# Mutations at the interface between a minibinder and TraM

The chosen site on the transcriptional repressor TraM from Brucella cytisi posed a problem of mixed chemistry. Aromatic and aliphatic side chains lay among charged groups and exposed loop backbone, so a binder had to cover nonpolar surface while accommodating polar atoms. All structures and outcomes were computed, and every effect on binding should be read as a prediction.

Target sequence: MRSENDTDLATVIRPLIGLTQDLRLATLENIVIDAIRHHRDLVNKSDALFQSLPEECRSGQTTDNPEYVEYIKSAIDMHTHMSGLTTLLGVLGYVPDVN

Starting 80-residue binder: QRRRRRRPITEEDMDLLHLAQEATAEFYEEKARKKGRGGITAELLREIPRLLAAVLEAVEEGRDPREVEEEVRRFFRRLA

Co-folded model of the target and the binder:
Amino acid sequence: MRSENDTDLATVIRPLIGLTQDLRLATLENIVIDAIRHHRDLVNKSDALFQSLPEECRSGQTTDNPEYVEYIKSAIDMHTHMSGLTTLLGVLGYVPDVN
Amino acid sequence: QRRRRRRPITEEDMDLLHLAQEATAEFYEEKARKKGRGGITAELLREIPRLLAAVLEAVEEGRDPREVEEEVRRFFRRLA
């Protein structure tokens, strides 16, 4: 249990805040729209990789199988991206229209 | 010209987004302590990206964050 972890997480996300704080609103909005679309793509990629897994990989037969490793990498990408997207939404301050 | 119907993201919306990610971390930590079918499997990892996408969509749609928080908690109870 580490109450200081919130401060450390804020330090990790501060580069995203600094990078975006001087952008024009329209530019930031487009970046966030692209990030929302990319998150959708990462979720779909993870699902496709799961569907391609050999049966032994799906049920807890953990292995160094390259397909399993690619699936895990896709989950890492999705979680990393989601954390950044959450930060960017906070910087933008509203949800843009994404179709 | 479209009317602006987007609501500002509230503190409750941001808390929901953080809560969903924290619950995911706790779930992974819990499952990492187990082995075999009780531990982390590809099947268990399949639904979590979909949950996070659904939470983001709920924020986009302006749903009540307290209602969505309960859905997140129910989701993880089912996976346990």
């Amino acid at each position: 249990m580490r109450s200081e972890n919130d401060t450390d997480l804020a330090t990790v996300i501060r580069p995203l805040i600094g990078l975006t704080q001087d952008l024009r609103l329209a530019t930031l909005e487009n970046i966030v729209i692209d990030a929302i679309r990319h998150h959708r793509d990462l979720v779909n990629k993870s699902d496709a990789l799961f569907q391609s897994l050999p049966e032994e990989c799906r049920s807890g037969q953990t292995t160094d199988n390259p397909e399993y490793v690619e699936y895990i990498k896709s989950a890492i990408d999705m979680h990393t991206h989601m954390s950044g997207l959450t930060t960017l939404l906070g910087v933008l301050g509203y949800v843009p229209d994404v179709n | 010209q479209r009317r602006r119907r987007r609501r500002p993201i509230t503190e409750e919306d941001m808390d929901l987004l953080h809560l969903a990610q924290e619950a995911t971390a706790e779930f992974y930590e819990e499952k990492a302590r187990k082995k075999g079918r009780g531990g982390i499997t590809a099947e268990l990892l399949r639904e979590i990206p979909r949950l996070l996408a659904a939470v983001l969509e709920a924020v986009e749609e302006g749903r009540d964050p307290r209602e969505v928080e309960e859905e997140v908690r129910r989701f993880f109870r089912r996976l346990a």

Each mutant was compared with the parent sequence, the best design at that point. All mutations were in the binder.

## The N-terminal loop and helix 1

The first mutant changed arginine 7 to histidine and isoleucine 9 to leucine in the N-terminal loop, and it ranked worse. Arg7 had only grazed target Tyr94 and Val95, whereas His7 lay against Val95 and formed a backbone hydrogen bond with it. Leu9 reproduced the contacts of Ile9 with target Leu89, Gly93, Tyr94 and Val95. These contacts did not explain the decline.

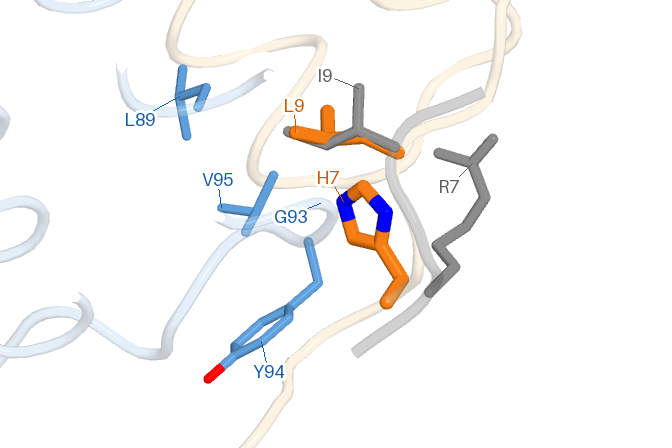
Arginine 7 to histidine and isoleucine 9 to leucine, with old side chains gray, new ones orange, and target Leu89, Gly93, Tyr94 and Val95 blue. The close-ups each come from a single predicted structure, whose polar contacts are dashed; a bond that most other predictions lack is treated as absent in the text.

Changing threonine 24 to histidine in helix 1 was computed to be strongly unfavorable. Thr24 had made only marginal contact with target His79, and the mutant could not be placed on the target with confidence. The larger ring may have lacked room there.

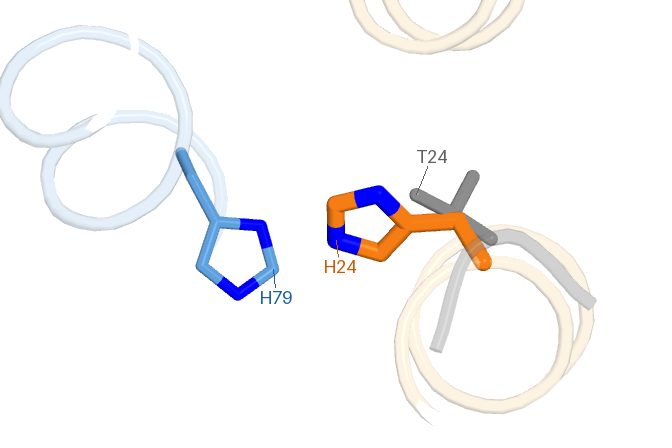
Threonine 24 to histidine, beside target His79.

## The start of helix 2 and the loop-side contacts

Predicted affinity increased when isoleucine 9 to leucine was combined with alanine 42 to proline, at the start of helix 2. Leu9 again preserved the loop contacts, including a backbone hydrogen bond to target Gly93. Pro42 kept the contacts of alanine with target Phe50, Arg58 and Tyr71 and also reached Leu53, Cys57 and Tyr68, while binder His18 met target Thr86. Proline suits the first turn of a helix and plausibly filled this largely nonpolar pocket better, although neither mutation was tested alone. Both were carried forward in the new parent sequence.

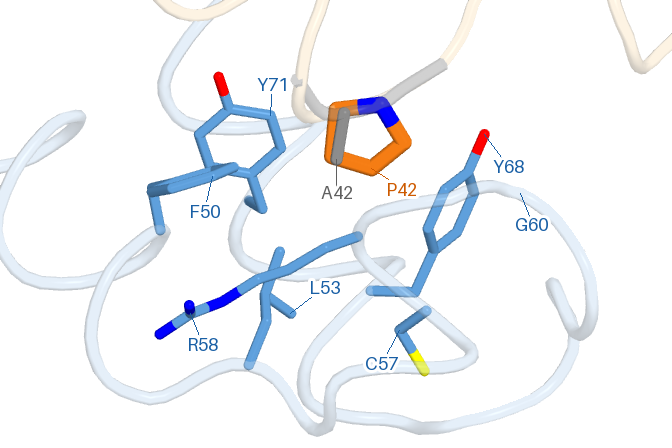
Alanine 42 to proline, among target Phe50, Leu53, Cys57, Arg58, Tyr68 and Tyr71.

The mutant with methionine 14 to arginine, in helix 1, ranked worse. Met14 had rested on target Thr86 and Gly90; arginine instead hydrogen-bonded to the Gly90 backbone, and binder Leu9 lost contact with target Val95. The polar bond apparently did not compensate for the lost packing.

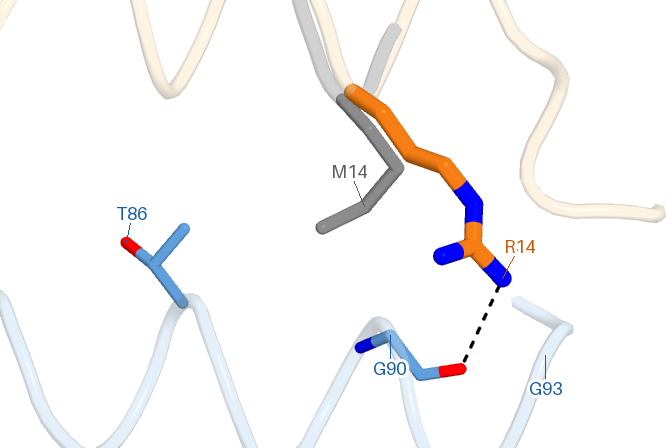
Methionine 14 to arginine, near target Thr86, Gly90 and Gly93.

## Along helix 2

Leucine 45 to arginine together with glutamate 60 to tryptophan, both in helix 2, sharply decreased predicted affinity. Arg45 retained the contact of leucine with target Tyr71 and added Ile72 and a backbone hydrogen bond to Tyr71, but placed a charge on a nonpolar surface. Trp60 kept target Val95 and reached Ile36 while giving up the salt bridge to Arg40, which binder Glu57 took over. Binder Pro42 also lost target Phe50. Either mutation could have been responsible.

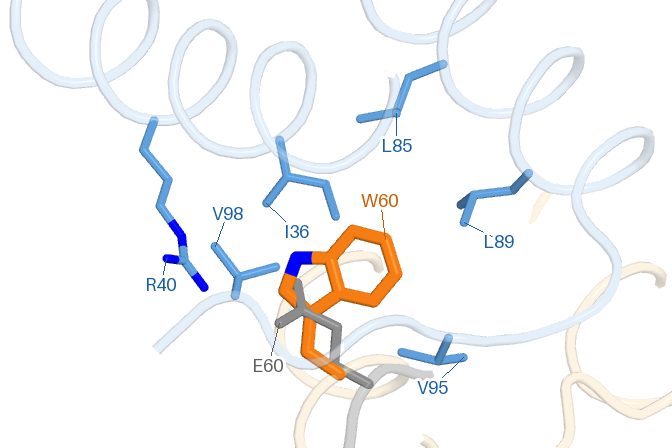
Glutamate 60 to tryptophan, with target Ile36, Arg40, Leu85, Leu89, Val95 and Val98.

Isoleucine 48 to threonine, also in helix 2, left the ranking essentially unchanged. Both side chains only brushed target His79, which probably explained the tolerance for a smaller, polar residue. The parent sequence was retained.

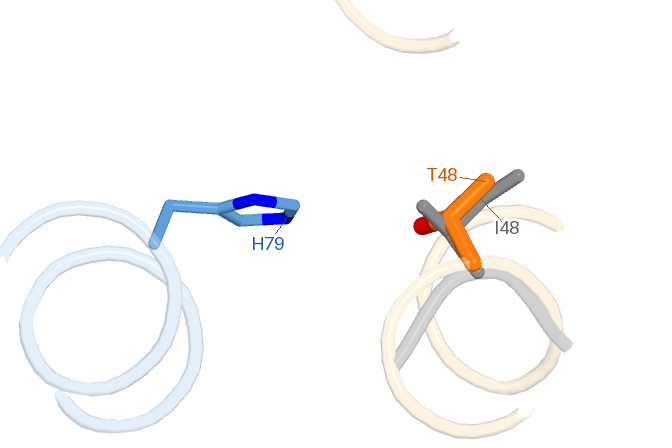
Isoleucine 48 to threonine, near target His79.

Changing leucine 45 to glutamine was computed to be highly unfavorable. Glutamine still lay on target Tyr71, hydrogen-bonded to it and reached Phe50. However, binder Pro42 lost target Cys57, and binder Glu43 lost its backbone hydrogen bond to target Arg58. Consistent with the arginine mutant, this suggested that a polar group at position 45 unsettled the surrounding interface.

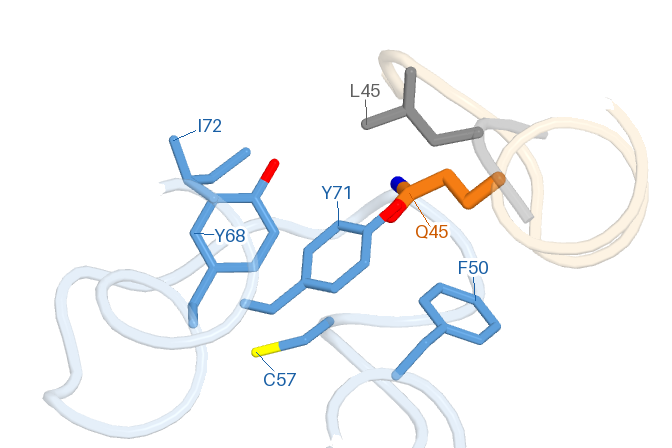
Leucine 45 to glutamine, with target Phe50, Cys57, Tyr68, Tyr71 and Ile72.

## The target's C-terminal loop and central helical face

A mutant pairing arginine 7 to glutamate in the N-terminal loop with tyrosine 28 to histidine in helix 1 ranked far worse. The backbone hydrogen bond that Arg7 made to target Val95 in this parent sequence disappeared. Tyr28 had both packed against and hydrogen-bonded to target His79, whereas the shorter histidine held no stable contact. Binder Pro42 also lost its packing against target Leu53 and Tyr71. The effects of the charge reversal and the smaller ring could not be separated.

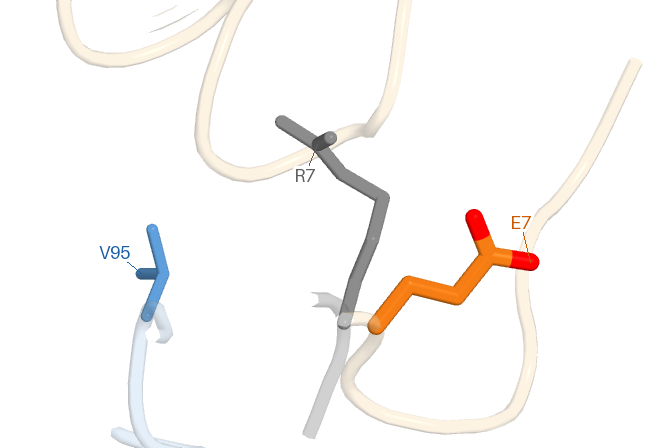
Arginine 7 to glutamate, beside target Val95.

Predicted affinity fell steeply with leucine 9 to glutamine and proline 42 to tryptophan. No reliable bound arrangement emerged, so new contacts could not be assigned. A polar amide may have been a poor match for target Leu89, Tyr94 and Val95, and an indole may have been too large for the pocket at target Phe50 and Tyr71.

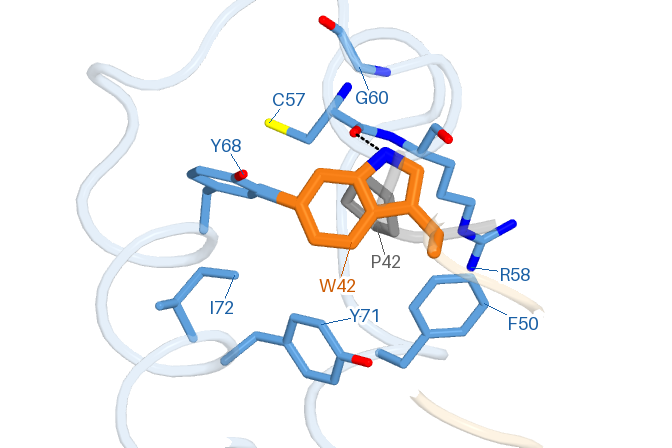
Proline 42 to tryptophan, with target Phe50, Cys57, Arg58, Tyr68, Tyr71 and Ile72.

Leucine 9 to alanine with leucine 17 to valine, the latter in helix 1, was also computed to be very unfavorable. Ala9 kept only target Tyr94, Val17 contacted target Leu89 instead of Thr86, and the binder shifted. Binder Met14 moved onto the target surface that Leu9 had covered, while binder Arg6 lost its salt bridge to target Glu29 and binder Arg7 its hydrogen bond to target Val95. Together, the shorter side chains seemed unable to hold this end in position.

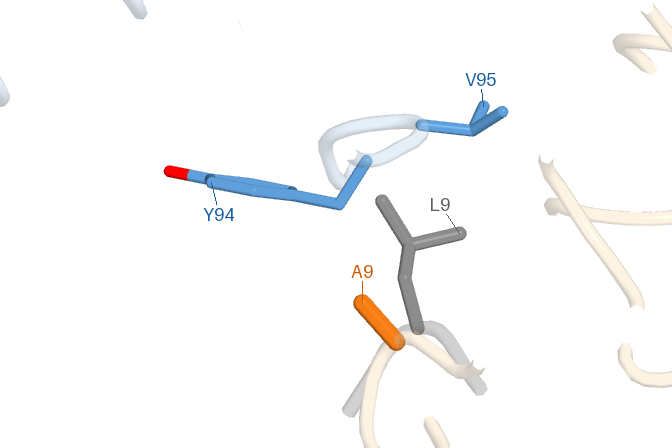
Leucine 9 to alanine, with target Tyr94 and Val95 and the old binder overlaid on the new pose.

## The target loop around Ser59

Threonine 41 to tyrosine, in the loop preceding helix 2, decreased predicted affinity. Threonine had contacted target Ser59 and Gly60, but tyrosine retained only Gly60, and binder Pro49 lost target Val43. This small, polar patch probably offered little to a large aromatic ring.

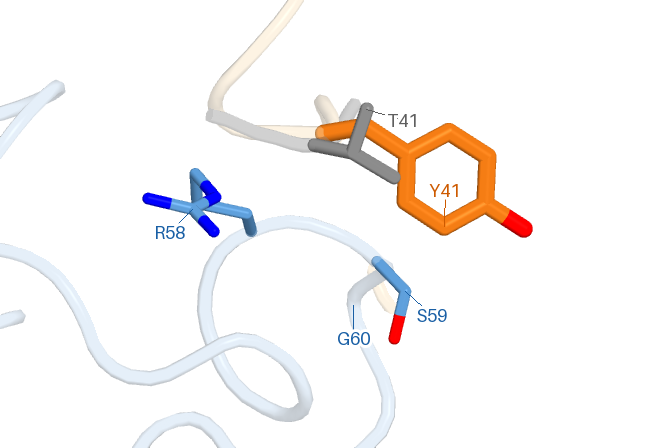
Threonine 41 to tyrosine, beside target Arg58, Ser59 and Gly60.

The mutant carrying proline 42 to tyrosine ranked worse. Tyrosine lay along target Arg58, Ser59 and Gly60, abandoning Phe50, Leu53, Cys57, Tyr68 and Tyr71. The backbone hydrogen bond from binder Glu43 to target Arg58 was lost as well. The pocket appeared to require a compact residue, in line with the tryptophan mutant.

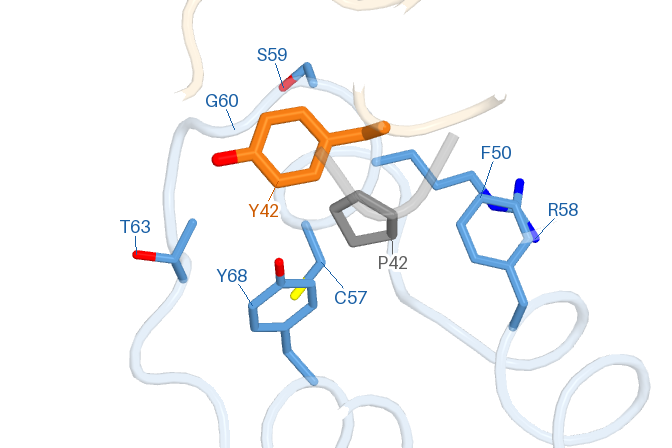
Proline 42 to tyrosine, with target Phe50, Cys57, Arg58, Ser59, Gly60 and Tyr68.

## Helix 1 and the N-terminus

Glutamine 21 to aspartate, in helix 1, was computed to be unfavorable. Gln21 had packed against target Met82 and hydrogen-bonded to Thr86 and the backbone of Ser83, while aspartate contacted only target Thr11. Being shorter and lacking a side-chain hydrogen-bond donor, it presumably could not replace the amide.

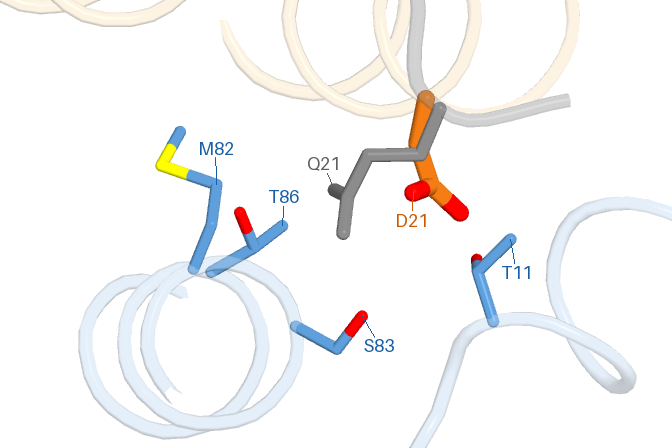
Glutamine 21 to aspartate, with target Thr11, Met82, Ser83 and Thr86.

Changing glutamine 1 to asparagine had no appreciable effect on predicted affinity, and the parent sequence was kept. Neither residue at the tip of the N-terminal loop engaged the target persistently. Binder His18 lost target Thr86, suggesting that this contact contributed little.

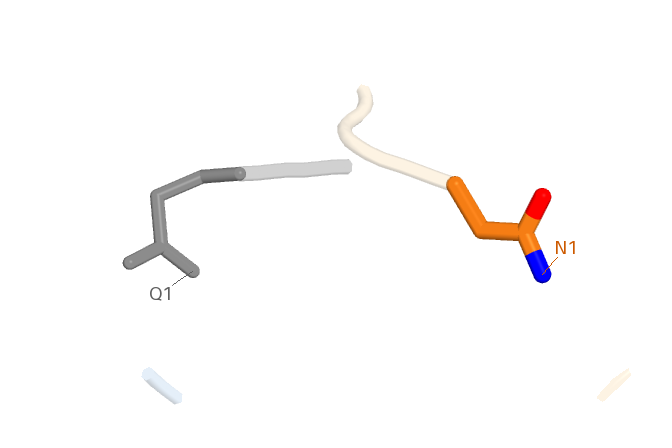
Glutamine 1 to asparagine, with the old binder overlaid on the new pose and no target residue near enough to draw.

With methionine 14 to tryptophan, the design ranked much worse. The packing of methionine against target Thr86 and Gly90 gave way to a complex that could not be modeled with confidence. Taken with the arginine mutant, this implied that the position suited a slender, uncharged side chain.

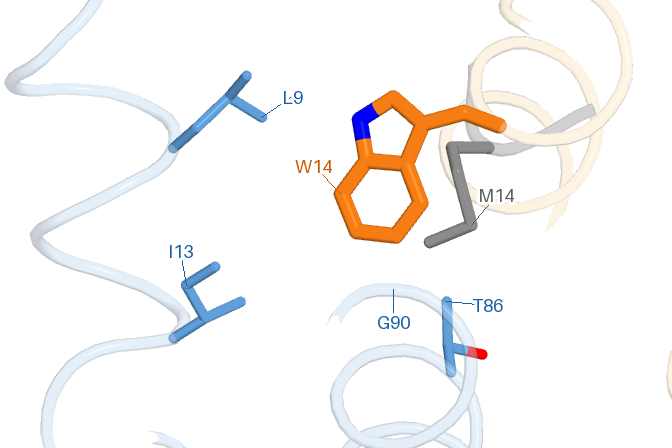
Methionine 14 to tryptophan, with target Leu9, Ile13, Thr86 and Gly90.

Predicted affinity decreased on changing both arginine 6 to lysine and arginine 7 to lysine. Arg6 had formed a salt bridge with target Glu29 and rested on Tyr94, whereas Lys6 lost the bridge and scarcely reached the ring. Lys7 preserved the backbone hydrogen bond to target Val95. Positive charge alone was apparently insufficient, and the contacts pointed to position 6, although it was not tested separately.

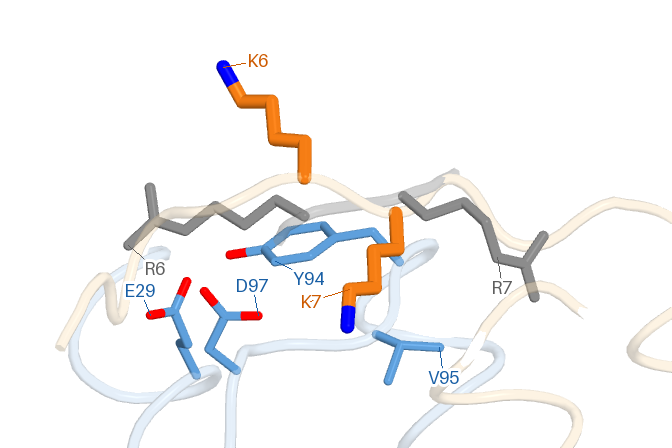
Arginine 6 to lysine and arginine 7 to lysine, with target Glu29, Tyr94, Val95 and Asp97.

## The middle of helix 2

Proline 49 to isoleucine was computed to be strongly favorable. Isoleucine kept the contacts of proline with target Val43 and Met78 and added Ala75. Around it, binder Leu45 reached target Ala75, binder Ala53 met target Val43, and binder Leu52 exchanged target Met78 for Met82. The branched side chain probably filled this nonpolar surface more completely, and restoring a backbone NH may have regularized the helix. This mutation was carried forward.

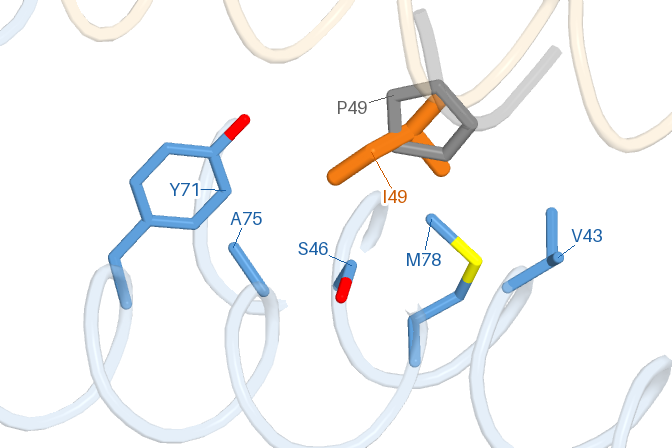
Proline 49 to isoleucine, among target Val43, Ser46, Tyr71, Ala75 and Met78.

## The resulting interface

The best design overall combined isoleucine 9 to leucine, alanine 42 to proline and proline 49 to isoleucine. It ranked far better than the starting binder, and its interface was modeled with confidence.

Final binder sequence: QRRRRRRPLTEEDMDLLHLAQEATAEFYEEKARKKGRGGITPELLREIIRLLAAVLEAVEEGRDPREVEEEVRRFFRRLA

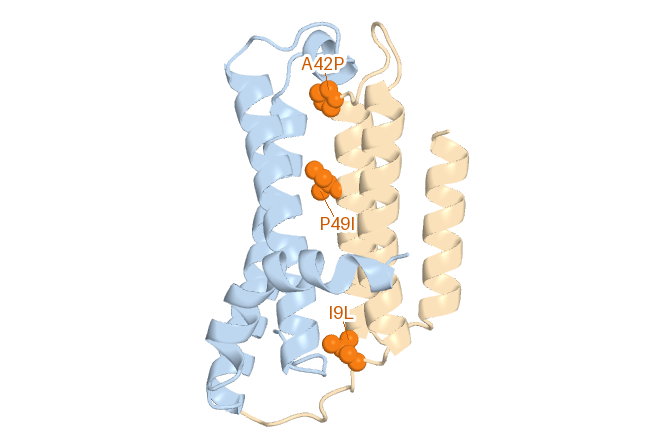
The final complex, with the target pale blue, the binder pale orange, and side chains that differ from the start as orange spheres.

The predictions favored nonpolar side chains of suitable size along binder helix 2: a compact proline at 42 in the target pocket around Phe50, Tyr68 and Tyr71, leucine at 45 against target Tyr71, and isoleucine at 49 over target Val43, Ala75 and Met78. At the other end, they favored binder Leu9 against the target segment from Leu89 to Val95 and binder Met14 over target Thr86 and Gly90.

Among polar contacts, the predictions supported binder Gln21 at target Ser83 and Thr86. Binder Arg6 at target Glu29, Tyr28 at target His79 and Glu60 at target Arg40 also appeared worth keeping, as did binder Leu17, though each was changed only alongside another mutation. Binder positions 1 and 48 tolerated the substitutions tried. The predictions argued against bulky rings at binder positions 14, 24, 41 and 42, polar or charged groups at 14 and 45, shortening positions 9 and 17 together, and proline in the middle of helix 2.